# Designing a nanobody against a bS18 acetyltransferase

A tryptophan lies on a β-strand of the target, with a second one two residues along and a pair of acidic side chains nearby. This patch belongs to the [ribosomal protein bS18]-alanine N-acetyltransferase of Comamonadaceae, and the binder facing it is a 112-residue nanobody. Every structure and every effect on binding described here comes from a computer prediction, with nothing measured at the bench.

Target sequence: MTEELLDSILTIENVAFTHPWSRGNFADALRSGYHAQVLLDGDTVLGYFVAMQILDEVHLLNLTVSPLHQGQGLARTLLGALCDWSRHTAHAQWLWLEVRESNQRARRLYEHYGFAQVGSRKKYYPVHHGERETAILMSMSLWP

Starting nanobody: EVQLVESGGGLVQAGGSLRLSCVASGITVSKAFLAWYRQPPGNERDWVATIFRSRLWYADSVKGRFTVSRDNAKNTLYLQMNSLEPEDTATYYCWDVGNNIWGQGTLVTVSS

Predicted complex (target, then binder):
């Protein structure tokens, strides 16, 4: 992920989410040295992820597939790239993520990929009217 | 070769307490990524609590009433359950998250 792709990424991010990451969030991630990859078809951004490493843990912070290309297994492709990097470059043991309790599609995807619920954070994600939604904390071993 | 054996379940009245034990072999409890799950009658398994290194998490429904601890000398994980409610009735399972190994479970029944 590079600064040059941020316009394309933000176009997707703003359409895909009610509470999207800002340009500042992406720029801060790059400046902080977080790991980010972009899935491309030619010049077209299909999806992306941002992750950070702390010791032997990799934390997935954002994983997004373009709404125009959903239903094609691209989220699983992005997870595969994250796992490969986490195992072979980061040499991590554990992969972590947080997901909205209401996001059943993402939770099922993560469960089928090998994640399991190991925690929660009540009223973590913003929703409408100043209300907040519980985050589900999920983890998997990279080396079973 | 990894084995987890739960015990300490039984019948208790609402407001009572129980301590569940999970004795491990083939892993070291102090280094393991361990969780408690429960399966209420006729329902799916629900997450209860997790211990990983120095980090602890509790489901909101049990926070303040349940406490996870370890005894490293006995290689045992505990779940102390206080202020039990009929809704806590379930089979309780110890789970090794890293190896994906479950115990056989121990039944807890809370009567009103």

Positions are counted sequentially along each chain, without an antibody numbering scheme. Each trial alters the best design so far, called the incumbent, and is judged against it.

## Trial 1: positions 55 and 57

In the binder's CDR2, R55 forms a salt bridge with the target's E57, while W57 rests against the target's W96, G119 and L137. Does changing R to I at position 55 and W to D at position 57 improve predicted binding?

No, it makes predicted binding far worse, and no reliable complex emerges. The pair removes a charge partner and puts a carboxylate against a nonpolar surface. Either could be responsible.

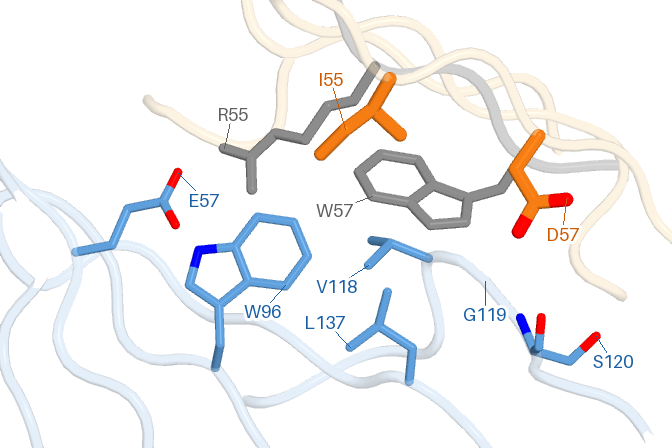
R to I at 55 and W to D at 57, near the target's E57, W96, G119 and L137, with old side chains gray, new ones orange and target residues blue. The close-ups each come from a single predicted structure, whose polar contacts are dashed; the discussion ignores those that don't recur across predictions.

## Trial 2: position 52

The binder's F52, also in CDR2, leans on the target's W94 and W96. Imagine a version that differs from the incumbent only by F to H at position 52. How would its affinity compare?

Its predicted affinity is much lower. H52 only grazes the target's E57, W94 and W96, and a new hydrogen bond from the binder's G98 backbone to the target's S141 does not compensate. A smaller, more polar ring probably covers the tryptophans poorly.

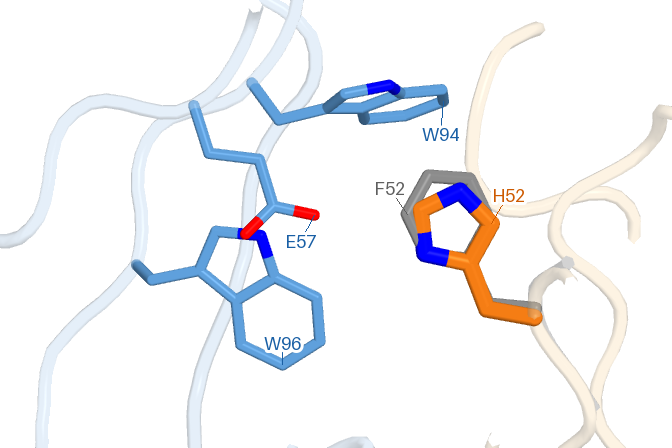
F to H at 52, beside the target's E57, W94 and W96.

## Trial 3: positions 33 and 98

F33 in the binder's CDR1 nestles among the target's W94, W96, V118 and S139, and G98 in CDR3 brushes the target's W94, S141 and P144. With F to R at position 33 and G to D at position 98, does the variant still hold on as well as before?

No, it is predicted to hold far less well, and it has no convincing placement. Both changes bring charge to a largely nonpolar patch, where shedding water is probably costly.

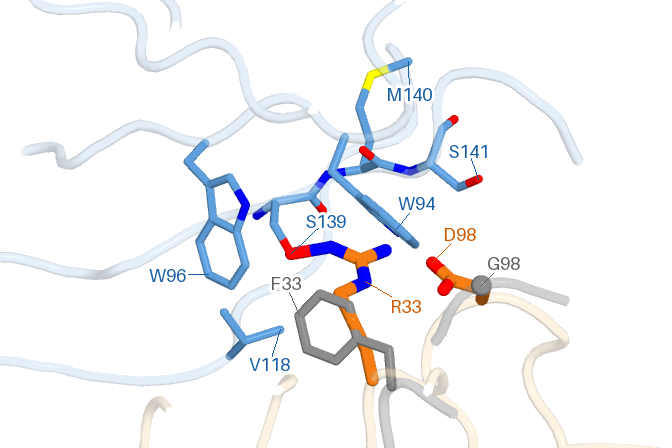
F to R at 33 and G to D at 98, with the target's W94, W96, V118, S139 and S141.

## Trial 4: positions 52 and 53

Next to F52 and its two tryptophan partners, the binder's R53 makes salt bridges with the target's D56 and E57. Does F to K at position 52, together with R to N at position 53, improve predicted binding?

No, the prediction is far worse. K52 still lies along both tryptophans and pairs with the target's E57, but N53 finds no lasting partner, and the binder's V97 loses the target's V118. One new salt bridge apparently cannot replace a ring and two old bridges.

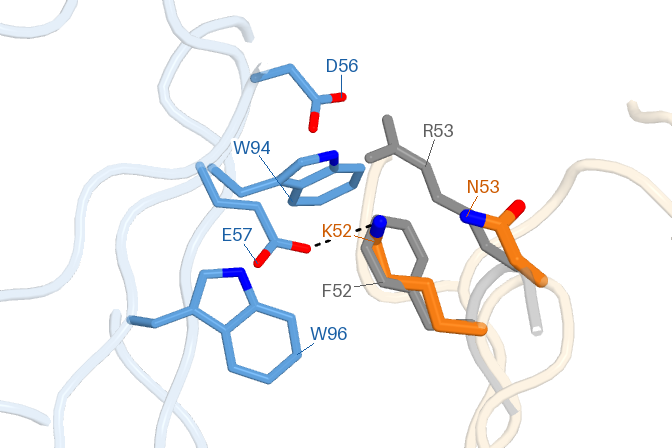
F to K at 52 and R to N at 53, facing the target's D56, E57, W94 and W96.

## Trial 5: position 97

V97 in the binder's CDR3 sits against the target's V118. Suppose the only difference is V to I at position 97. How would affinity compare?

Predicted affinity is roughly unchanged, so the incumbent stays. I97 meets V118 only lightly, and its extra carbon seems to add nothing useful.

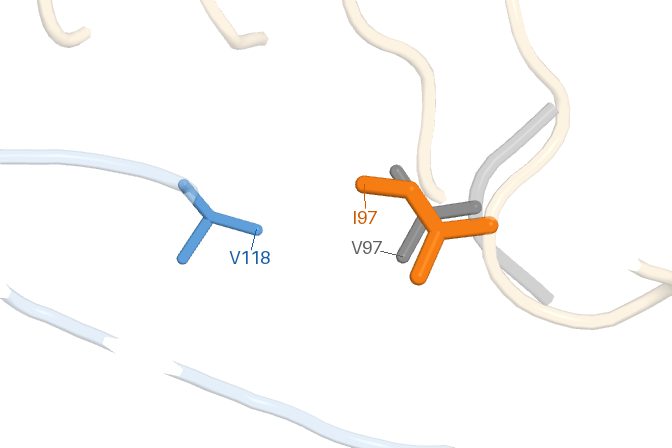
V to I at 97, next to the target's V118.

## Trial 6: positions 33 and 52

The binder's F33 and F52 both contact the target's W94 and W96. After F to R at position 33 and F to P at position 52, does the nanobody hold on as well?

No, its predicted hold is much weaker, with no dependable binding arrangement. The tryptophans lose both aromatic partners, and proline may also distort CDR2.

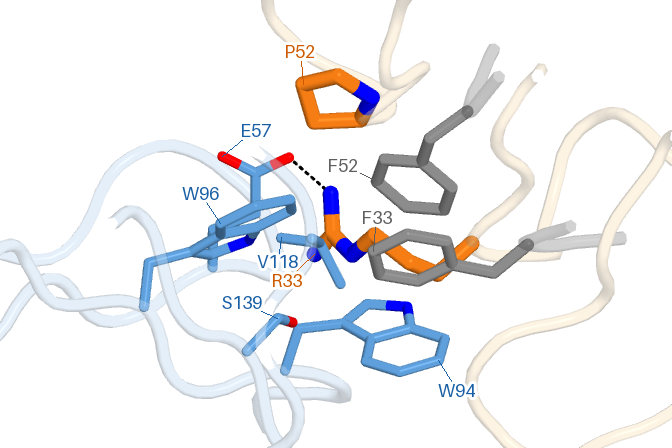
F to R at 33 and F to P at 52, around the target's W94, W96, V118 and S139.

## Trial 7: positions 33 and 52

The same two rings over the target's tryptophans can be exchanged for aliphatic side chains. Do F to V at position 33 and F to L at position 52 improve predicted binding?

No, they make it far worse, and the nanobody settles in a different orientation. V33 just reaches the target's A116, while L52 lies against the target's W94 and S139. Hydrophobicity alone seems insufficient, so size and shape probably matter too.

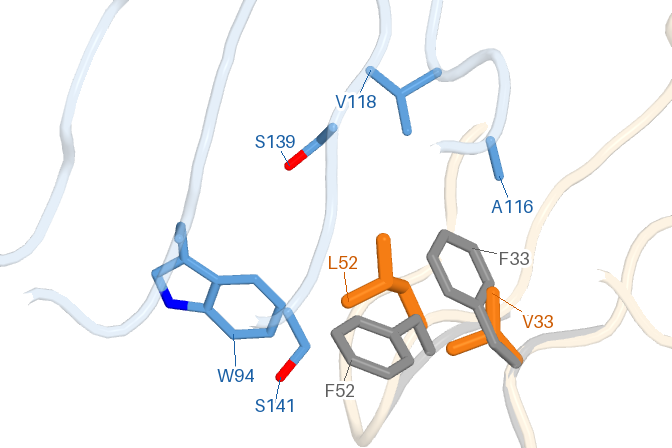
F to V at 33 and F to L at 52, with the old binder laid onto the new pose near the target's W94, A116, V118 and S139.

## Trial 8: positions 33 and 98

Return to the binder's F33, among the target's W94, W96, V118 and S139, and G98, at the edge of W94. Picture F to W at position 33 and G to E at position 98. Where would affinity stand?

It is predicted to be far lower, and no trustworthy complex forms. The larger ring may crowd its neighbours, or glutamate may fit badly where there was no side chain. This pair cannot tell us which.

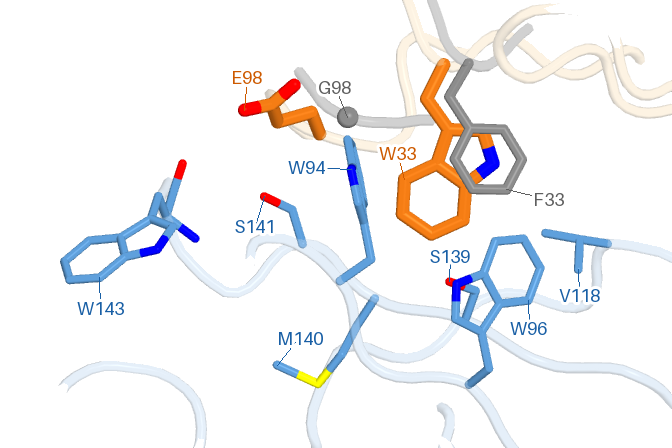
F to W at 33 and G to E at 98, with the target's W94, W96, V118, S139 and S141.

## Trial 9: positions 33 and 52

Now the binder's two phenylalanines on W94 and W96 become F to L at position 33 and F to N at position 52. Is the target held as well as before?

No, the predicted hold is far poorer, and the placement is uncertain. A small polar residue at 52 probably leaves the tryptophans exposed, as histidine seemed to, though leucine may share the blame.

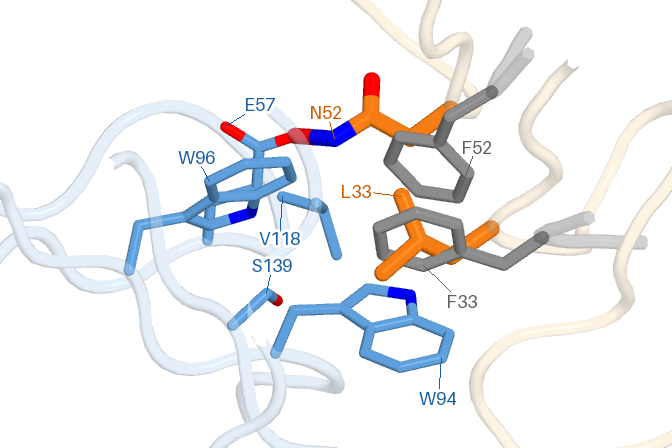
F to L at 33 and F to N at 52, near the target's E57, W94, W96 and V118.

## Trial 10: positions 33 and 57

The binder's F33 and W57 share the target's W96, with F33 also touching W94, V118 and S139, and W57 touching G119 and L137. Do F to A at position 33 and W to L at position 57 improve predicted binding?

No, it becomes far worse, with no credible docking. Shrinking both side chains plausibly removes too much nonpolar contact.

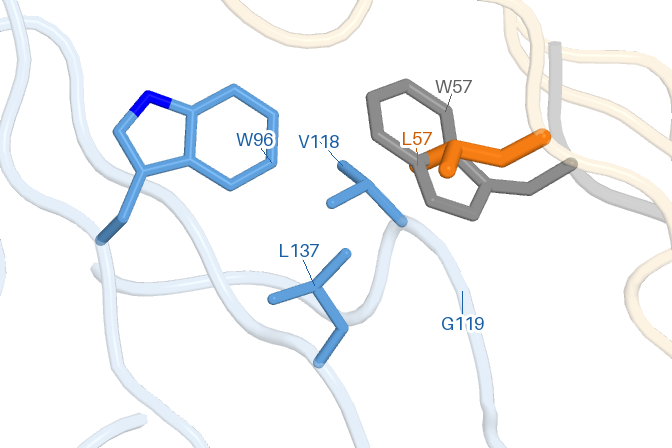
W to L at 57, beside the target's W96, V118, G119 and L137.

## Trial 11: position 57

Consider a version that differs only by W to Y at position 57, where the binder's tryptophan covers the target's W96, G119 and L137. How would its affinity compare?

Predicted affinity is higher, and this design becomes the incumbent. Y57 keeps G119 and L137 but gives up W96. A smaller flat ring may sit more comfortably over the glycine, although the contacts alone do not explain the gain.

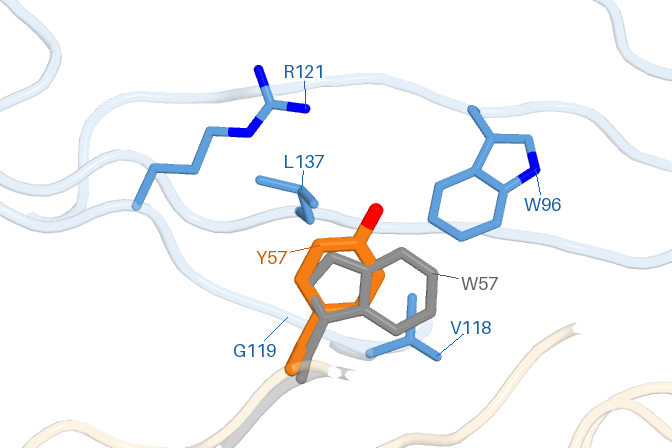
W to Y at 57, with the target's W96, V118, G119 and L137.

## Trial 12: position 98

In the new incumbent, G98 skims the target's W94 and S141. Does the variant with G to A at position 98 hold on as well?

No, it is predicted to hold less well, even though A98 makes firmer contact with W94. The position may need glycine's small size or backbone freedom, which would also fit the earlier losses involving aspartate and glutamate.

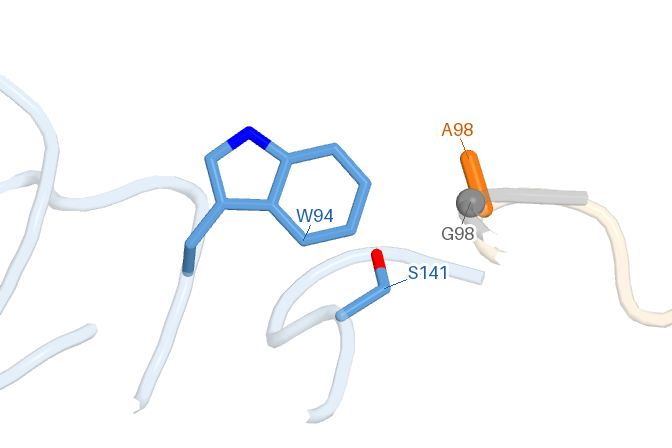
G to A at 98, next to the target's W94 and S141.

## Trial 13: positions 33 and 99

The binder's F33 contacts the target's W94, W96, V118 and S139, whereas N99 in CDR3 has no consistent partner. Do F to M at position 33 and N to K at position 99 improve predicted binding?

Yes, and both changes join Y57 in the incumbent. M33 keeps all four contacts, and K99 remains without a partner. Flexible, unbranched methionine may mould itself to this surface, but neither change is tested alone, so neither can claim the gain.

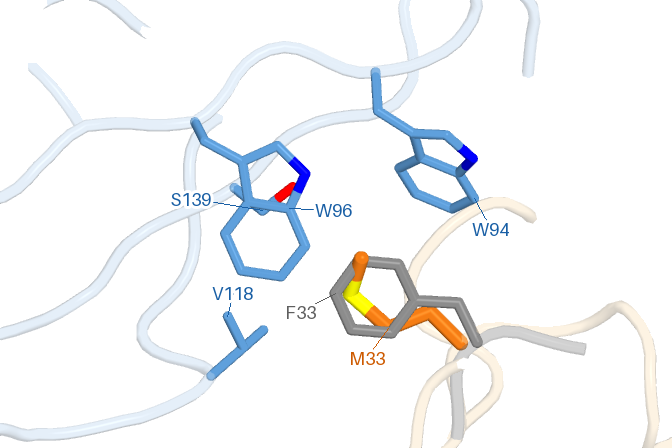
F to M at 33, among the target's W94, W96, V118 and S139.

## Trial 14: position 97

The binder's V97 still rests on the target's V118. Imagine V to I at position 97 in this newer background. How would affinity compare?

It is again predicted to be comparable, and the incumbent keeps its valine. I97 sits against V118, which appears to accept either branched side chain.

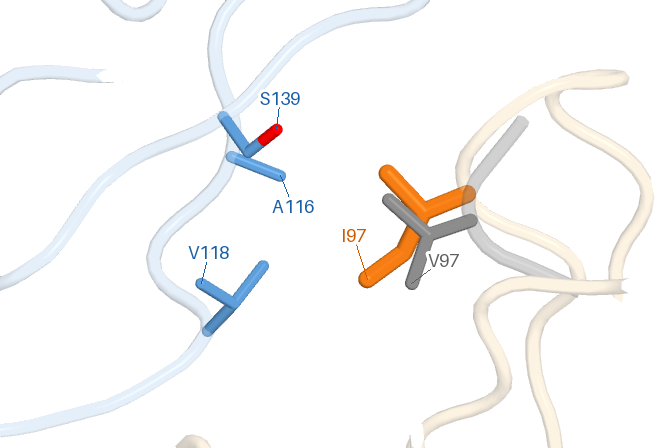
V to I at 97, near the target's A116, V118 and S139.

## Trial 15: positions 95 and 97

In the binder's CDR3, W95 lies against the target's A116 and V97 against V118. With W to K at position 95 and V to I at position 97, does the nanobody hold on as well?

Yes, and it is predicted to hold better, so both changes are kept. I97 maintains the V118 contact, while K95 scarcely reaches A116. Since isoleucine alone is neutral, the gain points to position 95, at least alongside I97. The contacts offer no clear reason.

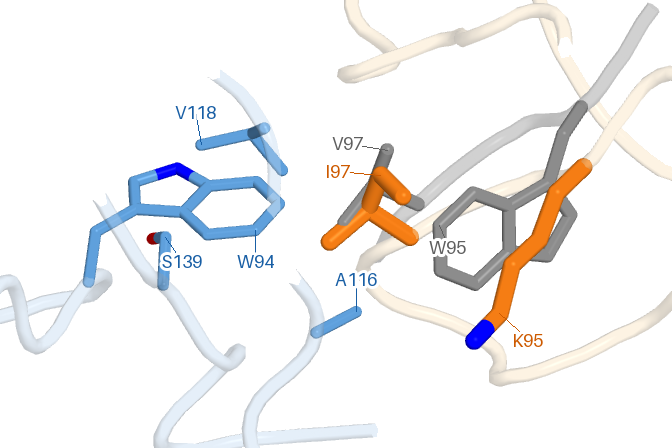
W to K at 95 and V to I at 97, with the target's W94, A116, V118 and S139.

## What this target wants

The best design comes from trial 15 and carries M33, Y57, K95, I97 and K99. Its modelled interface is confident, and its predicted binding is far better than the starting nanobody's.

Final nanobody: EVQLVESGGGLVQAGGSLRLSCVASGITVSKAMLAWYRQPPGNERDWVATIFRSRLYYADSVKGRFTVSRDNAKNTLYLQMNSLEPEDTATYYCKDIGKNIWGQGTLVTVSS

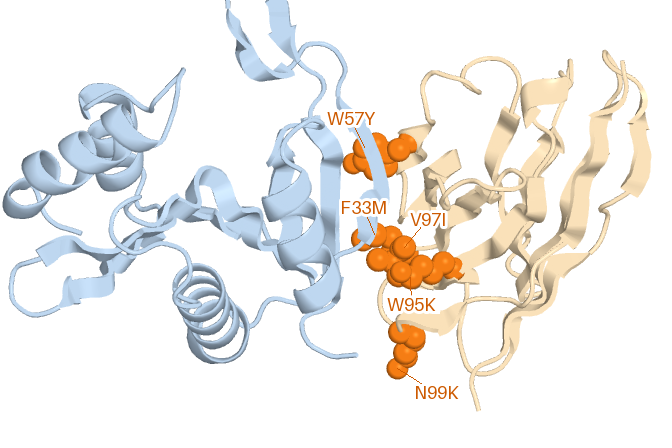
The whole final complex, with the target pale blue, the binder pale orange and the side chains that differ from the start as orange spheres.

The predictions favor a well-fitted nonpolar cover for the target's W94 and W96, supplied by phenylalanine at binder position 52 and methionine or phenylalanine at 33. They favor tyrosine at 57 over the target's G119 and L137, valine or isoleucine at 97 against V118, and glycine at 98. Position 95 does not need a large ring.

Around this core, the binder's R53 pairs with the target's D56 and E57, and R55 with E57. The binder's Y37 and T50 hydrogen-bond to the backbone of the target's Q117 and V118, W47 lies along Q117 to G119, and D60 meets K122. These last four binder residues are never varied, so their importance is untested.

The predictions argue against a polar residue at 52 and against even a methyl group at 98. With less certainty, because the evidence comes from paired changes, they also discourage charged or much smaller residues at 33 and 57, and the loss of either CDR2 arginine.